# Fitting a minibinder to the Link domain of HAPLN4

Tyrosine rings, charged side chains and a glycine-rich loop make different demands on a binder. Rings offer flat surfaces to cover, charges need either partners or water, and glycines present little but backbone. This site on the Link domain of human hyaluronan and proteoglycan link protein 4 (HAPLN4) posed all three problems to a 78-residue minibinder.

Target sequence: VVFPYHPRGGRYKLTFAEAQRACAEQDGILASAEQLHAAWRDGLDWCNAGWLRDGSVQYPVNRPREPCGGLGGTGSAGGGGDANGGLRNYGYRHNAEERYDAFCFT

Starting binder: GKLKELLDKLIENGFESNYSIDDKYQVNVIKVGNKLDVHFIFPNGNVLIAEFSSIEEAKEELKKNREKILKKLEKYAQ

Modelled complex:
């Protein structure tokens, strides 16, 4: 099962290495992109960016709303990709010291 | 106030990634190619995202719509 994780200190606190450790401490591992996508299709809605196993970062939205992806820009909510609420995919992060939440799989 | 500082600092810093004001409000700038998303993270768990096609667009839009954006940030902060 895929679940989102952040530490007690708040959101967007974990480097990649810390996210790996955090999932291991929860008796799991970072979720794969495929596992996150399946969970999102099953209703997962987290409204935060989180690390995945391959070092990429995604932001799953099932229920689009203003405090969940809502300000917009020149693009629509959904950005330049799929408009169906969707998974914002920020791709592989070349700087593993960036800080996000984690998506863990058990 | 603090949200004015947050927004002004974002613009002054040229959309540099990740900073906090007073351990309370966070900004996370995520660049992908020429595009960027700005995540405003609030203590109550809300996250507002602004999407921009370029840094120049982000700067122009935040300046142009400063008061509207501040009002929205205030709405979702505590």
């Amino acid at each position: 099962v895929v679940f989102p994780y952040h530490p007690r200190g708040g959101r967007y606190k974990l480097t990649f290495a810390e996210a790996q450790r955090a999932c291991a401490e929860q008796d799991g591992i970072l979720a794969s992109a495929e596992q996150l996508h399946a969970a999102w299709r099953d209703g997962l809605d987290w409204c935060n960016a989180g690390w995945l196993r391959d070092g990429s970062v995604q932001y799953p939205v099932n229920r689009p709303r203003e405090p969940c992806g809502g300000l917009g820009g020149t693009g629509s909510a959904g950005g330049g990709g799929d408009a169906n609420g969707g998974l914002r995919n920020y791709g592989y992060r070349h700087n593993a010291e960036e800080r996000y939440d984690a998506f863990c799989f058990t | 106030g603090k949200l004015k500082e947050l927004l002004d600092k974002l613009i002054e810093n040229g959309f540099e990634s990740n900073y906090s004001i007073d351990d309370k409000y966070q900004v996370n700038v995520i660049k992908v190619g020429n595009k960027l998303d700005v995540h405003f993270i609030f203590p109550n768990g809300n996250v507002l995202i602004a999407e921009f096609s370029s840094i120049e667009e982000a700067k122009e839009e935040l300046k142009k719509n400063r008061e509207k954006i501040l009002k929205k940030l205030e709405k979702y902060a505590q």

The structures, and whether each change helped or hurt binding, were computed predictions that no experiment checked.

The starting binder laid strands 2 and 3 across target Y12 and Y90, while strand 4 and helix 2 met the target loop from E66 to L71. Each mutant was compared with the parent sequence, meaning the best design up to that point, and its mutations were carried forward only if it ranked better.

## 1. N18D+N34D+E51R

In the binder's loops, N18 grazed target R99 and N34 had no lasting partner. E51, on strand 4, formed a salt bridge with target R88. The mutant ranked about level with the parent sequence.

Neither aspartate engaged the target. R51 met target G69 and made a backbone hydrogen bond with L71, but brought its positive charge near R88. Gains and losses may have cancelled.

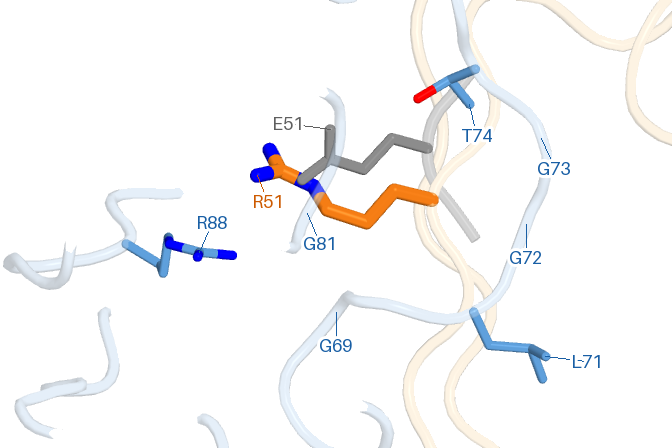
E51R near target G69, L71 and R88, with the old side chain in gray, the new one in orange and target residues in blue. The close-ups each come from a single predicted structure, whose polar contacts are dashed; the text counts only contacts that most of the models share.

## 2. Q26Y

Binder Q26, on strand 2, only brushed target R11, Y12 and K13. The tyrosine mutant scored below the parent sequence.

Y26 hydrogen-bonded to target K13, and other bonds appeared elsewhere, while binder K31 lost its backbone bond to target R93. These contacts did not clearly explain the decline.

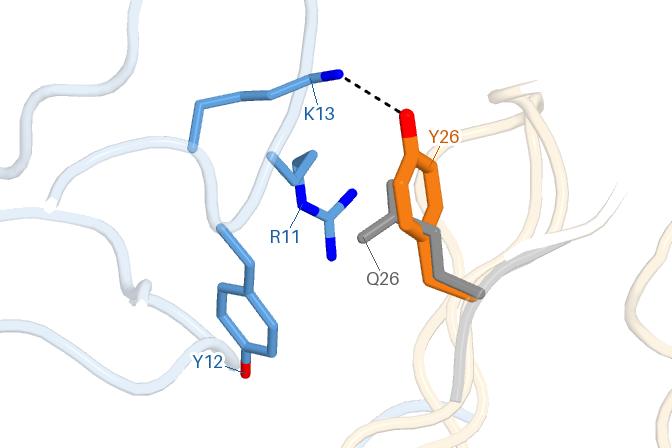
Q26Y beside target R11, Y12 and K13.

## 3. I69Y

Binder I69 sat on helix 2 without a consistent hold on the target. With tyrosine there, the design was expected to be a stronger binder, and it became the parent sequence.

Y69 only skimmed target L71 and G73. Elsewhere, binder V32, K35 and D37 picked up target A77, although salt bridges to target R88 and E66 were lost. The benefit may have been indirect, with the larger ring influencing how the glycine-rich stretch settled.

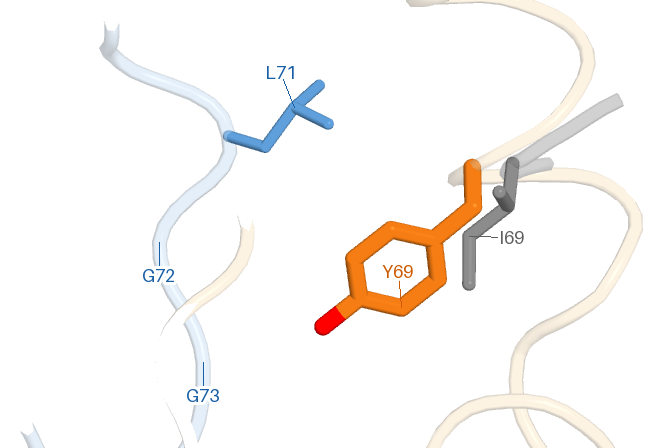
I69Y with target L71, G72 and G73.

## 4. H39E

From strand 3, binder H39 lay against target Y12, Y59 and Y90 and hydrogen-bonded to Y12 and Y90. Glutamate in its place ranked worse.

E39 kept its contacts with target Y12 and Y59 but lost Y90, and the binder moved on the site. A carboxylate, which is costly to take out of water, probably suited this aromatic cluster less than a polar ring did.

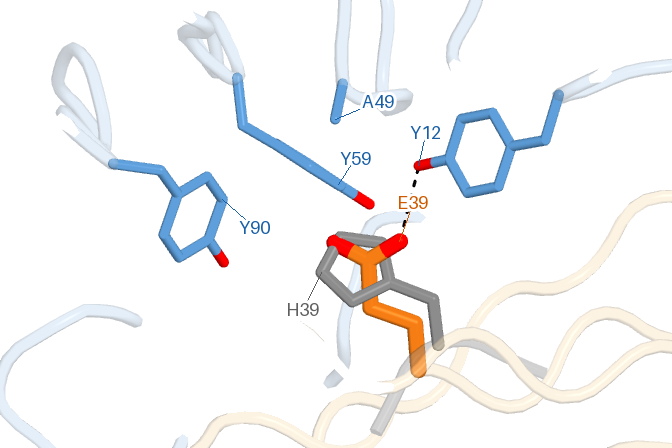
H39E among target Y12, Y59 and Y90.

## 5. L48Q+I49T+Y76K

On strand 4, binder L48 touched target P67 and L71, while I49 rested against target Y59, G69 and R88. On helix 2, Y76 covered target E66 and P67 and hydrogen-bonded to E66. The combination probably ranked worse.

Q48 and T49 bonded to the target backbone at E66 and G69, respectively, but T49 lost the isoleucine's packing and K76 hardly reached target P67. Losing nonpolar contact was a plausible cost, though no single mutation could be blamed.

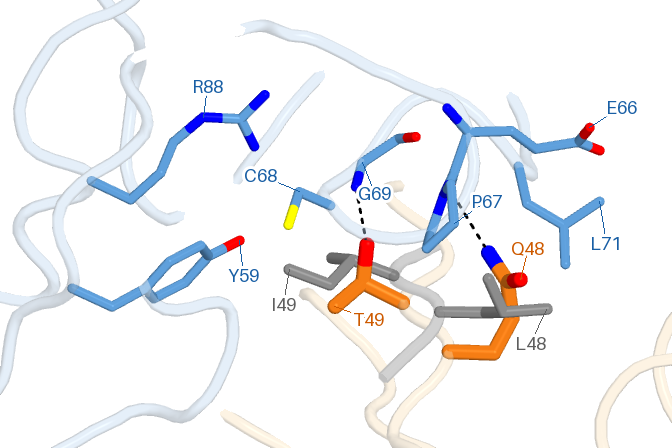
L48Q and I49T near target Y59, E66, P67, G69 and L71.

## 6. I30D+E51H+Y76R

Binder I30, on strand 2, nestled against target Y90 and Y100. In this parent sequence, E51 paired with target R88 and bonded to G72, T74, G75 and S76, while binder Y76 held target E66 and P67. The mutant scored far below its parent.

D30 formed a salt bridge with target R93, H51 hydrogen-bonded to target Y59 and R88, and R76 kept only target P67. Putting a charge on an aromatic patch and giving up E66 may have outweighed the new bonds, but the effects could not be separated.

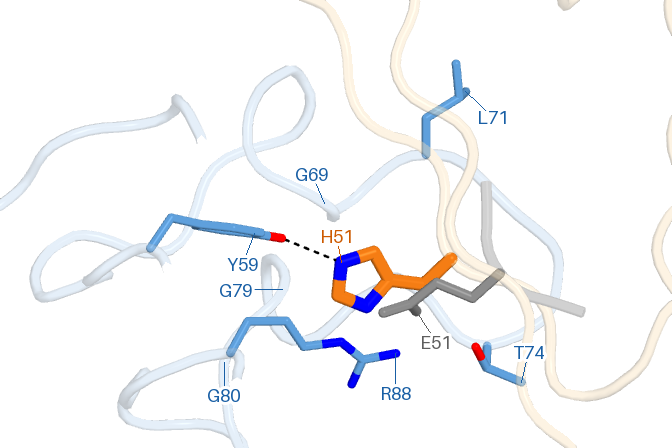
E51H with target Y59, G69, L71 and R88.

## 7. I30L

This mutation moved a branch in the binder side chain that touched target Y90 and Y100. The result was expected to be a weaker binder.

L30 reached both tyrosines, but the binder repositioned. Its N28 left target Y12, and its K31 lost the backbone bond to target R93. Isoleucine branches close to the backbone and favors strands, so it may have supported strand 2 better.

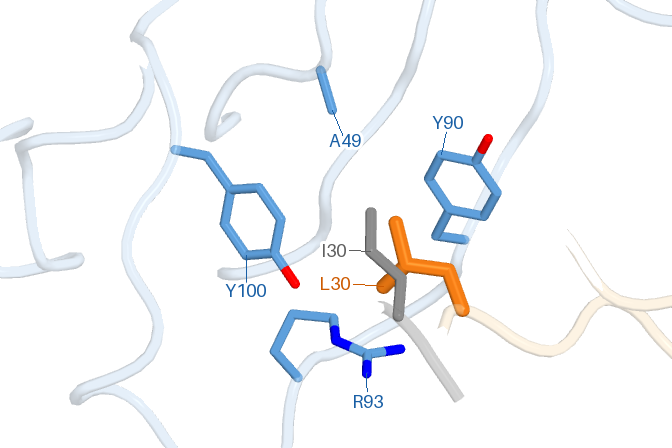
I30L beside target Y90, R93 and Y100.

## 8. H39I

Binder H39, which linked target Y12, Y59 and Y90, was exchanged for a nonpolar residue. The design ranked worse than the parent sequence.

I39 touched only target Y12, and the binder sat differently. Since both glutamate and isoleucine fell short, the position appeared to need histidine's combination of a flat ring and hydrogen bonding.

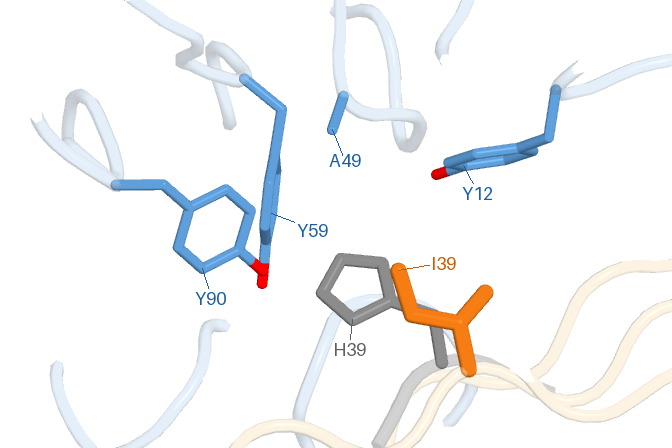
H39I among target Y12, Y59 and Y90.

## 9. S53Y

S53, in a binder loop, hydrogen-bonded to the backbone of target T74. Tyrosine here scored below the parent sequence.

Y53 traded that bond for contact with target S76. The binder moved, and its V32, K35 and D37 let go of target A77, suggesting that the bulky ring disturbed the fit along this stretch.

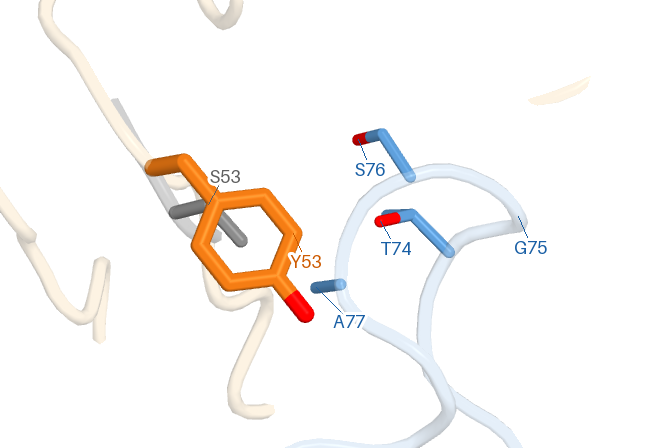
S53Y alongside target T74, G75, S76 and A77.

## 10. F52H

Binder F52, on strand 4, leaned on target G73. Histidine left the ranking essentially unchanged.

H52 leaned on neighboring target G72 instead. Contacts with target A77 disappeared, while binder D37 regained its salt bridge to target R88. Either ring seemed adequate against the exposed glycine backbone.

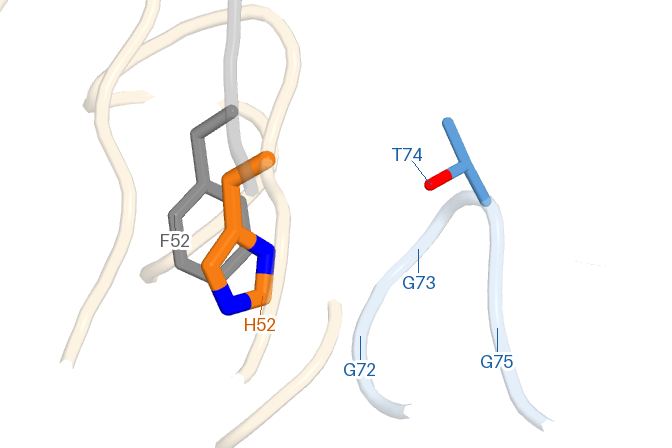
F52H next to target G72 and G73.

## 11. D37Y

On strand 3, binder D37 touched and hydrogen-bonded to both target Y90 and A77. The mutant scored on a par with the parent sequence.

Y37 stayed against target Y90, reached G79 and bonded to the backbone of G80 as the binder resettled. The glycine-rich segment apparently offered an alternative fit of similar value.

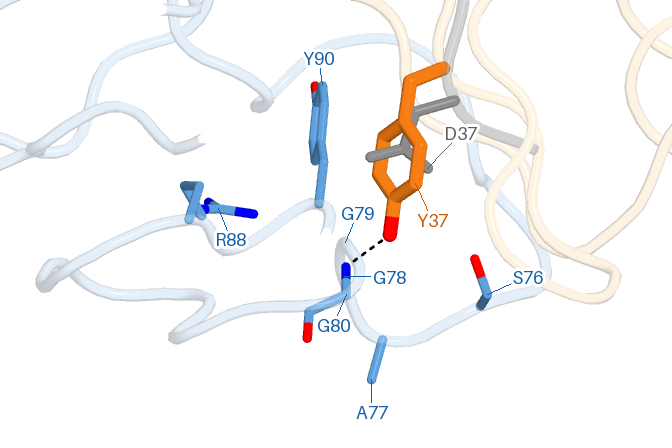
D37Y with target A77, G79, G80 and Y90.

## 12. I41Y

Binder I41, also on strand 3, rested on target Y12. Swapping in tyrosine made no clear difference to the ranking.

Y41 lay against target R11 instead, while binder N46 and V47 lost some contacts. The larger side chain seemed to redistribute the interface without improving it.

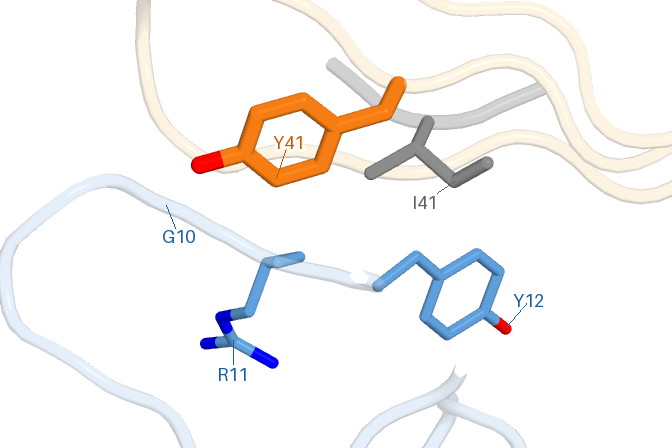
I41Y near target G10, R11 and Y12.

## 13. E51V

Binder E51 held a salt bridge to target R88, a hydrogen bond to S76 and backbone bonds to G72, T74 and G75. The valine mutant ranked better and became the parent sequence, now carrying I69Y+E51V.

V51 fitted against target G69, S76 and R88, and its backbone paired with L71 and G73. Target R88 found another salt-bridge partner in binder D37. A compact, strand-favoring residue probably let the target loop lie well along strand 4, without leaving the arginine unpaired.

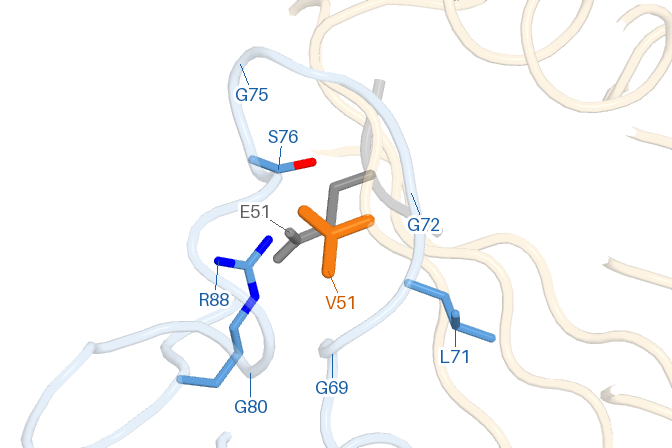
E51V amid target G69, L71, S76 and R88.

## 14. V32A

Binder V32, on strand 2, contacted target Y90. Trimmed to alanine, it ranked about the same as the new parent sequence.

A32 still reached target Y90, so valine's extra methyl groups probably contributed little.

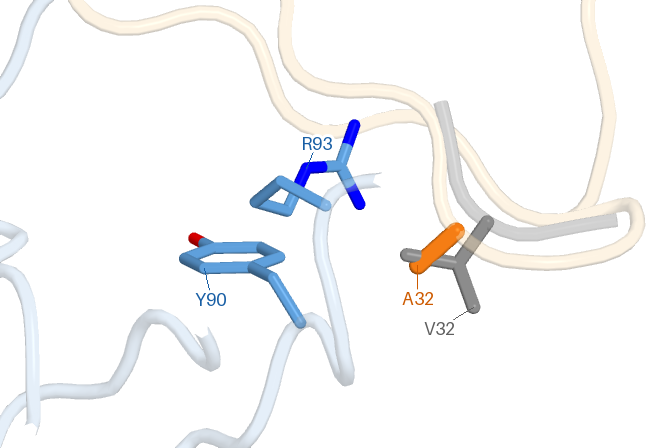
V32A beside target Y90 and R93.

## 15. I30L

Leucine again replaced binder I30 against target Y90 and Y100, this time with E51V present. The mutant scored below the parent sequence.

As before, both tyrosine contacts survived, but binder N28 lost target Y12 and binder K31 lost target R93. The repeat strengthened the inference that side-chain shape here mattered to the rest of the strand.

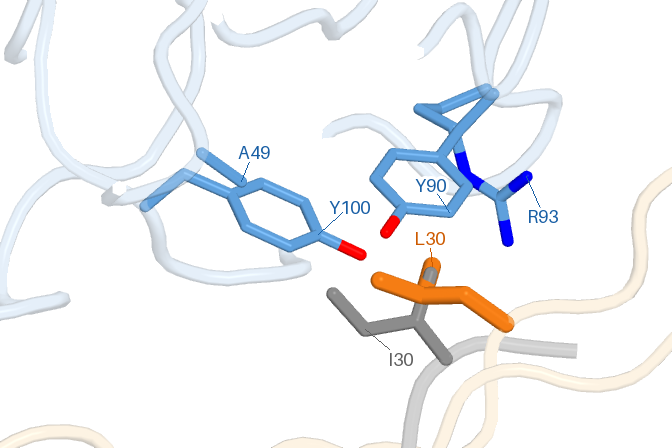
I30L with target A49, Y90, R93 and Y100.

## 16. N28V

Binder N28, on strand 2, sat against target Y12. The mutant was expected to be a weaker binder, though with some doubt.

V28 kept that contact, but the binder moved, separating its H39 from target Y12 and breaking the bridge from its D37 to target R88. Any penalty may have come from those indirect losses.

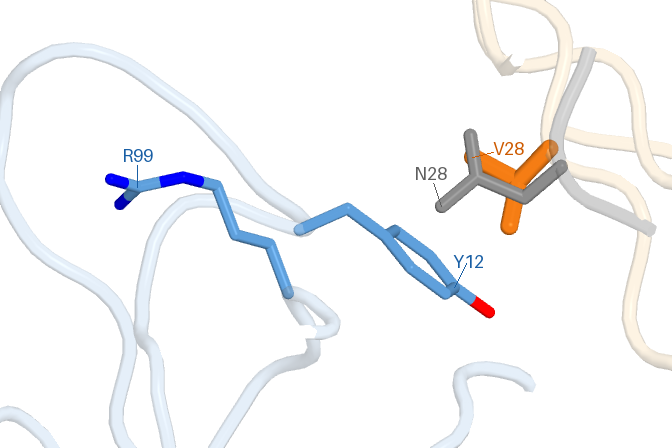
N28V near target Y12 and R99.

## 17. I49F

Binder I49 now touched target C47, Y59 and G69, with backbone bonds to P67 and G69. Phenylalanine ranked far worse.

F49 lost target C47 and extended to G79, G80 and R88. Nearby, binder V51 lost its contact with target G69 and its backbone bond to L71. The ring was probably too bulky to preserve the fit between strand and loop, despite its longer reach.

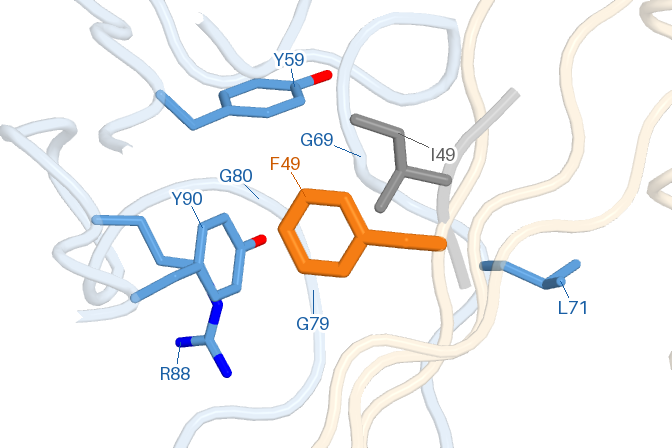
I49F among target Y59, G69, G79, G80 and R88.

## 18. K31I+V32A+V47Y

On strand 2, binder K31 bonded through its backbone to target R93, and V32 touched target Y90. On strand 4, V47 met target N48. The mutant scored above the parent sequence, and all three mutations were kept.

I31 and A32 preserved the old contacts. Y47 spread over target C47, P67 and C68 and hydrogen-bonded to R65, while binder K35 gained target R88 and N89. The tyrosine offered a plausible explanation, and V32A alone had been neutral, but neither V47Y nor K31I was tested separately.

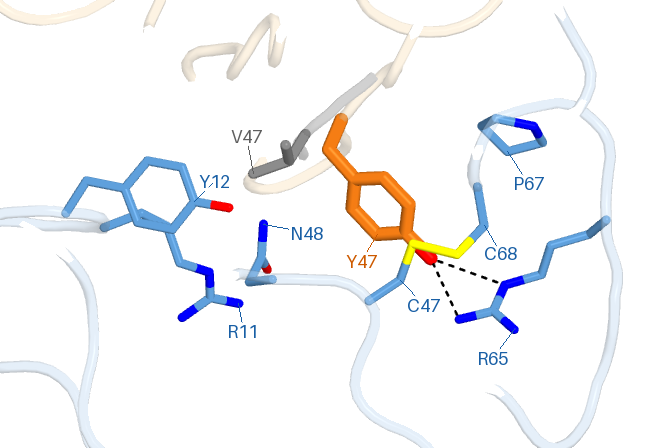
V47Y with target C47, N48, R65, P67 and C68.

## What this target wants from a binder

The best design carried K31I+V32A+V47Y+E51V+I69Y. It ranked far better than the start, and its interface was predicted with confidence.

Final binder: GKLKELLDKLIENGFESNYSIDDKYQVNVIIAGNKLDVHFIFPNGNYLIAVFSSIEEAKEELKKNREKYLKKLEKYAQ

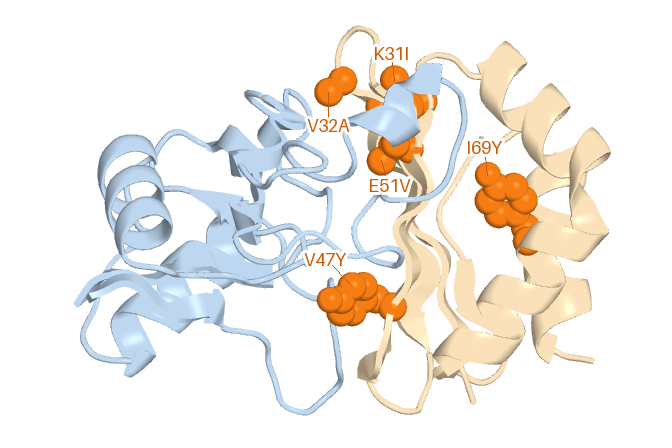
The final complex, with the target in pale blue, the binder in pale orange and side chains that differ from the start as orange spheres.

Against the target's tyrosines, the predictions favored keeping binder H39, a hydrogen-bonding ring among target Y12, Y59 and Y90, and binder I30, a beta-branched nonpolar residue on target Y90 and Y100. Binder N28 was probably worth keeping too.

Along the glycine-rich loop, they favored backbone pairing supported by compact, branched side chains at binder I49 and V51. Tyrosine was favored at binder position 69 and, as part of a combination, at 47. In the final model, binder L48 and Y76 covered target P67, binder D37 paired with target R88, and binder K72 and K75 paired with target E66. Binder positions 32, 37, 41 and 52 tolerated the substitutions tried.

The predictions argued against large rings at binder positions 26, 49 and 53, against leucine at 30, and against combinations that put polar or charged residues in place of packing ones at 30, 48, 49 and 76. New hydrogen bonds alone were a poor guide, and preserving the fit of the strands appeared to matter more.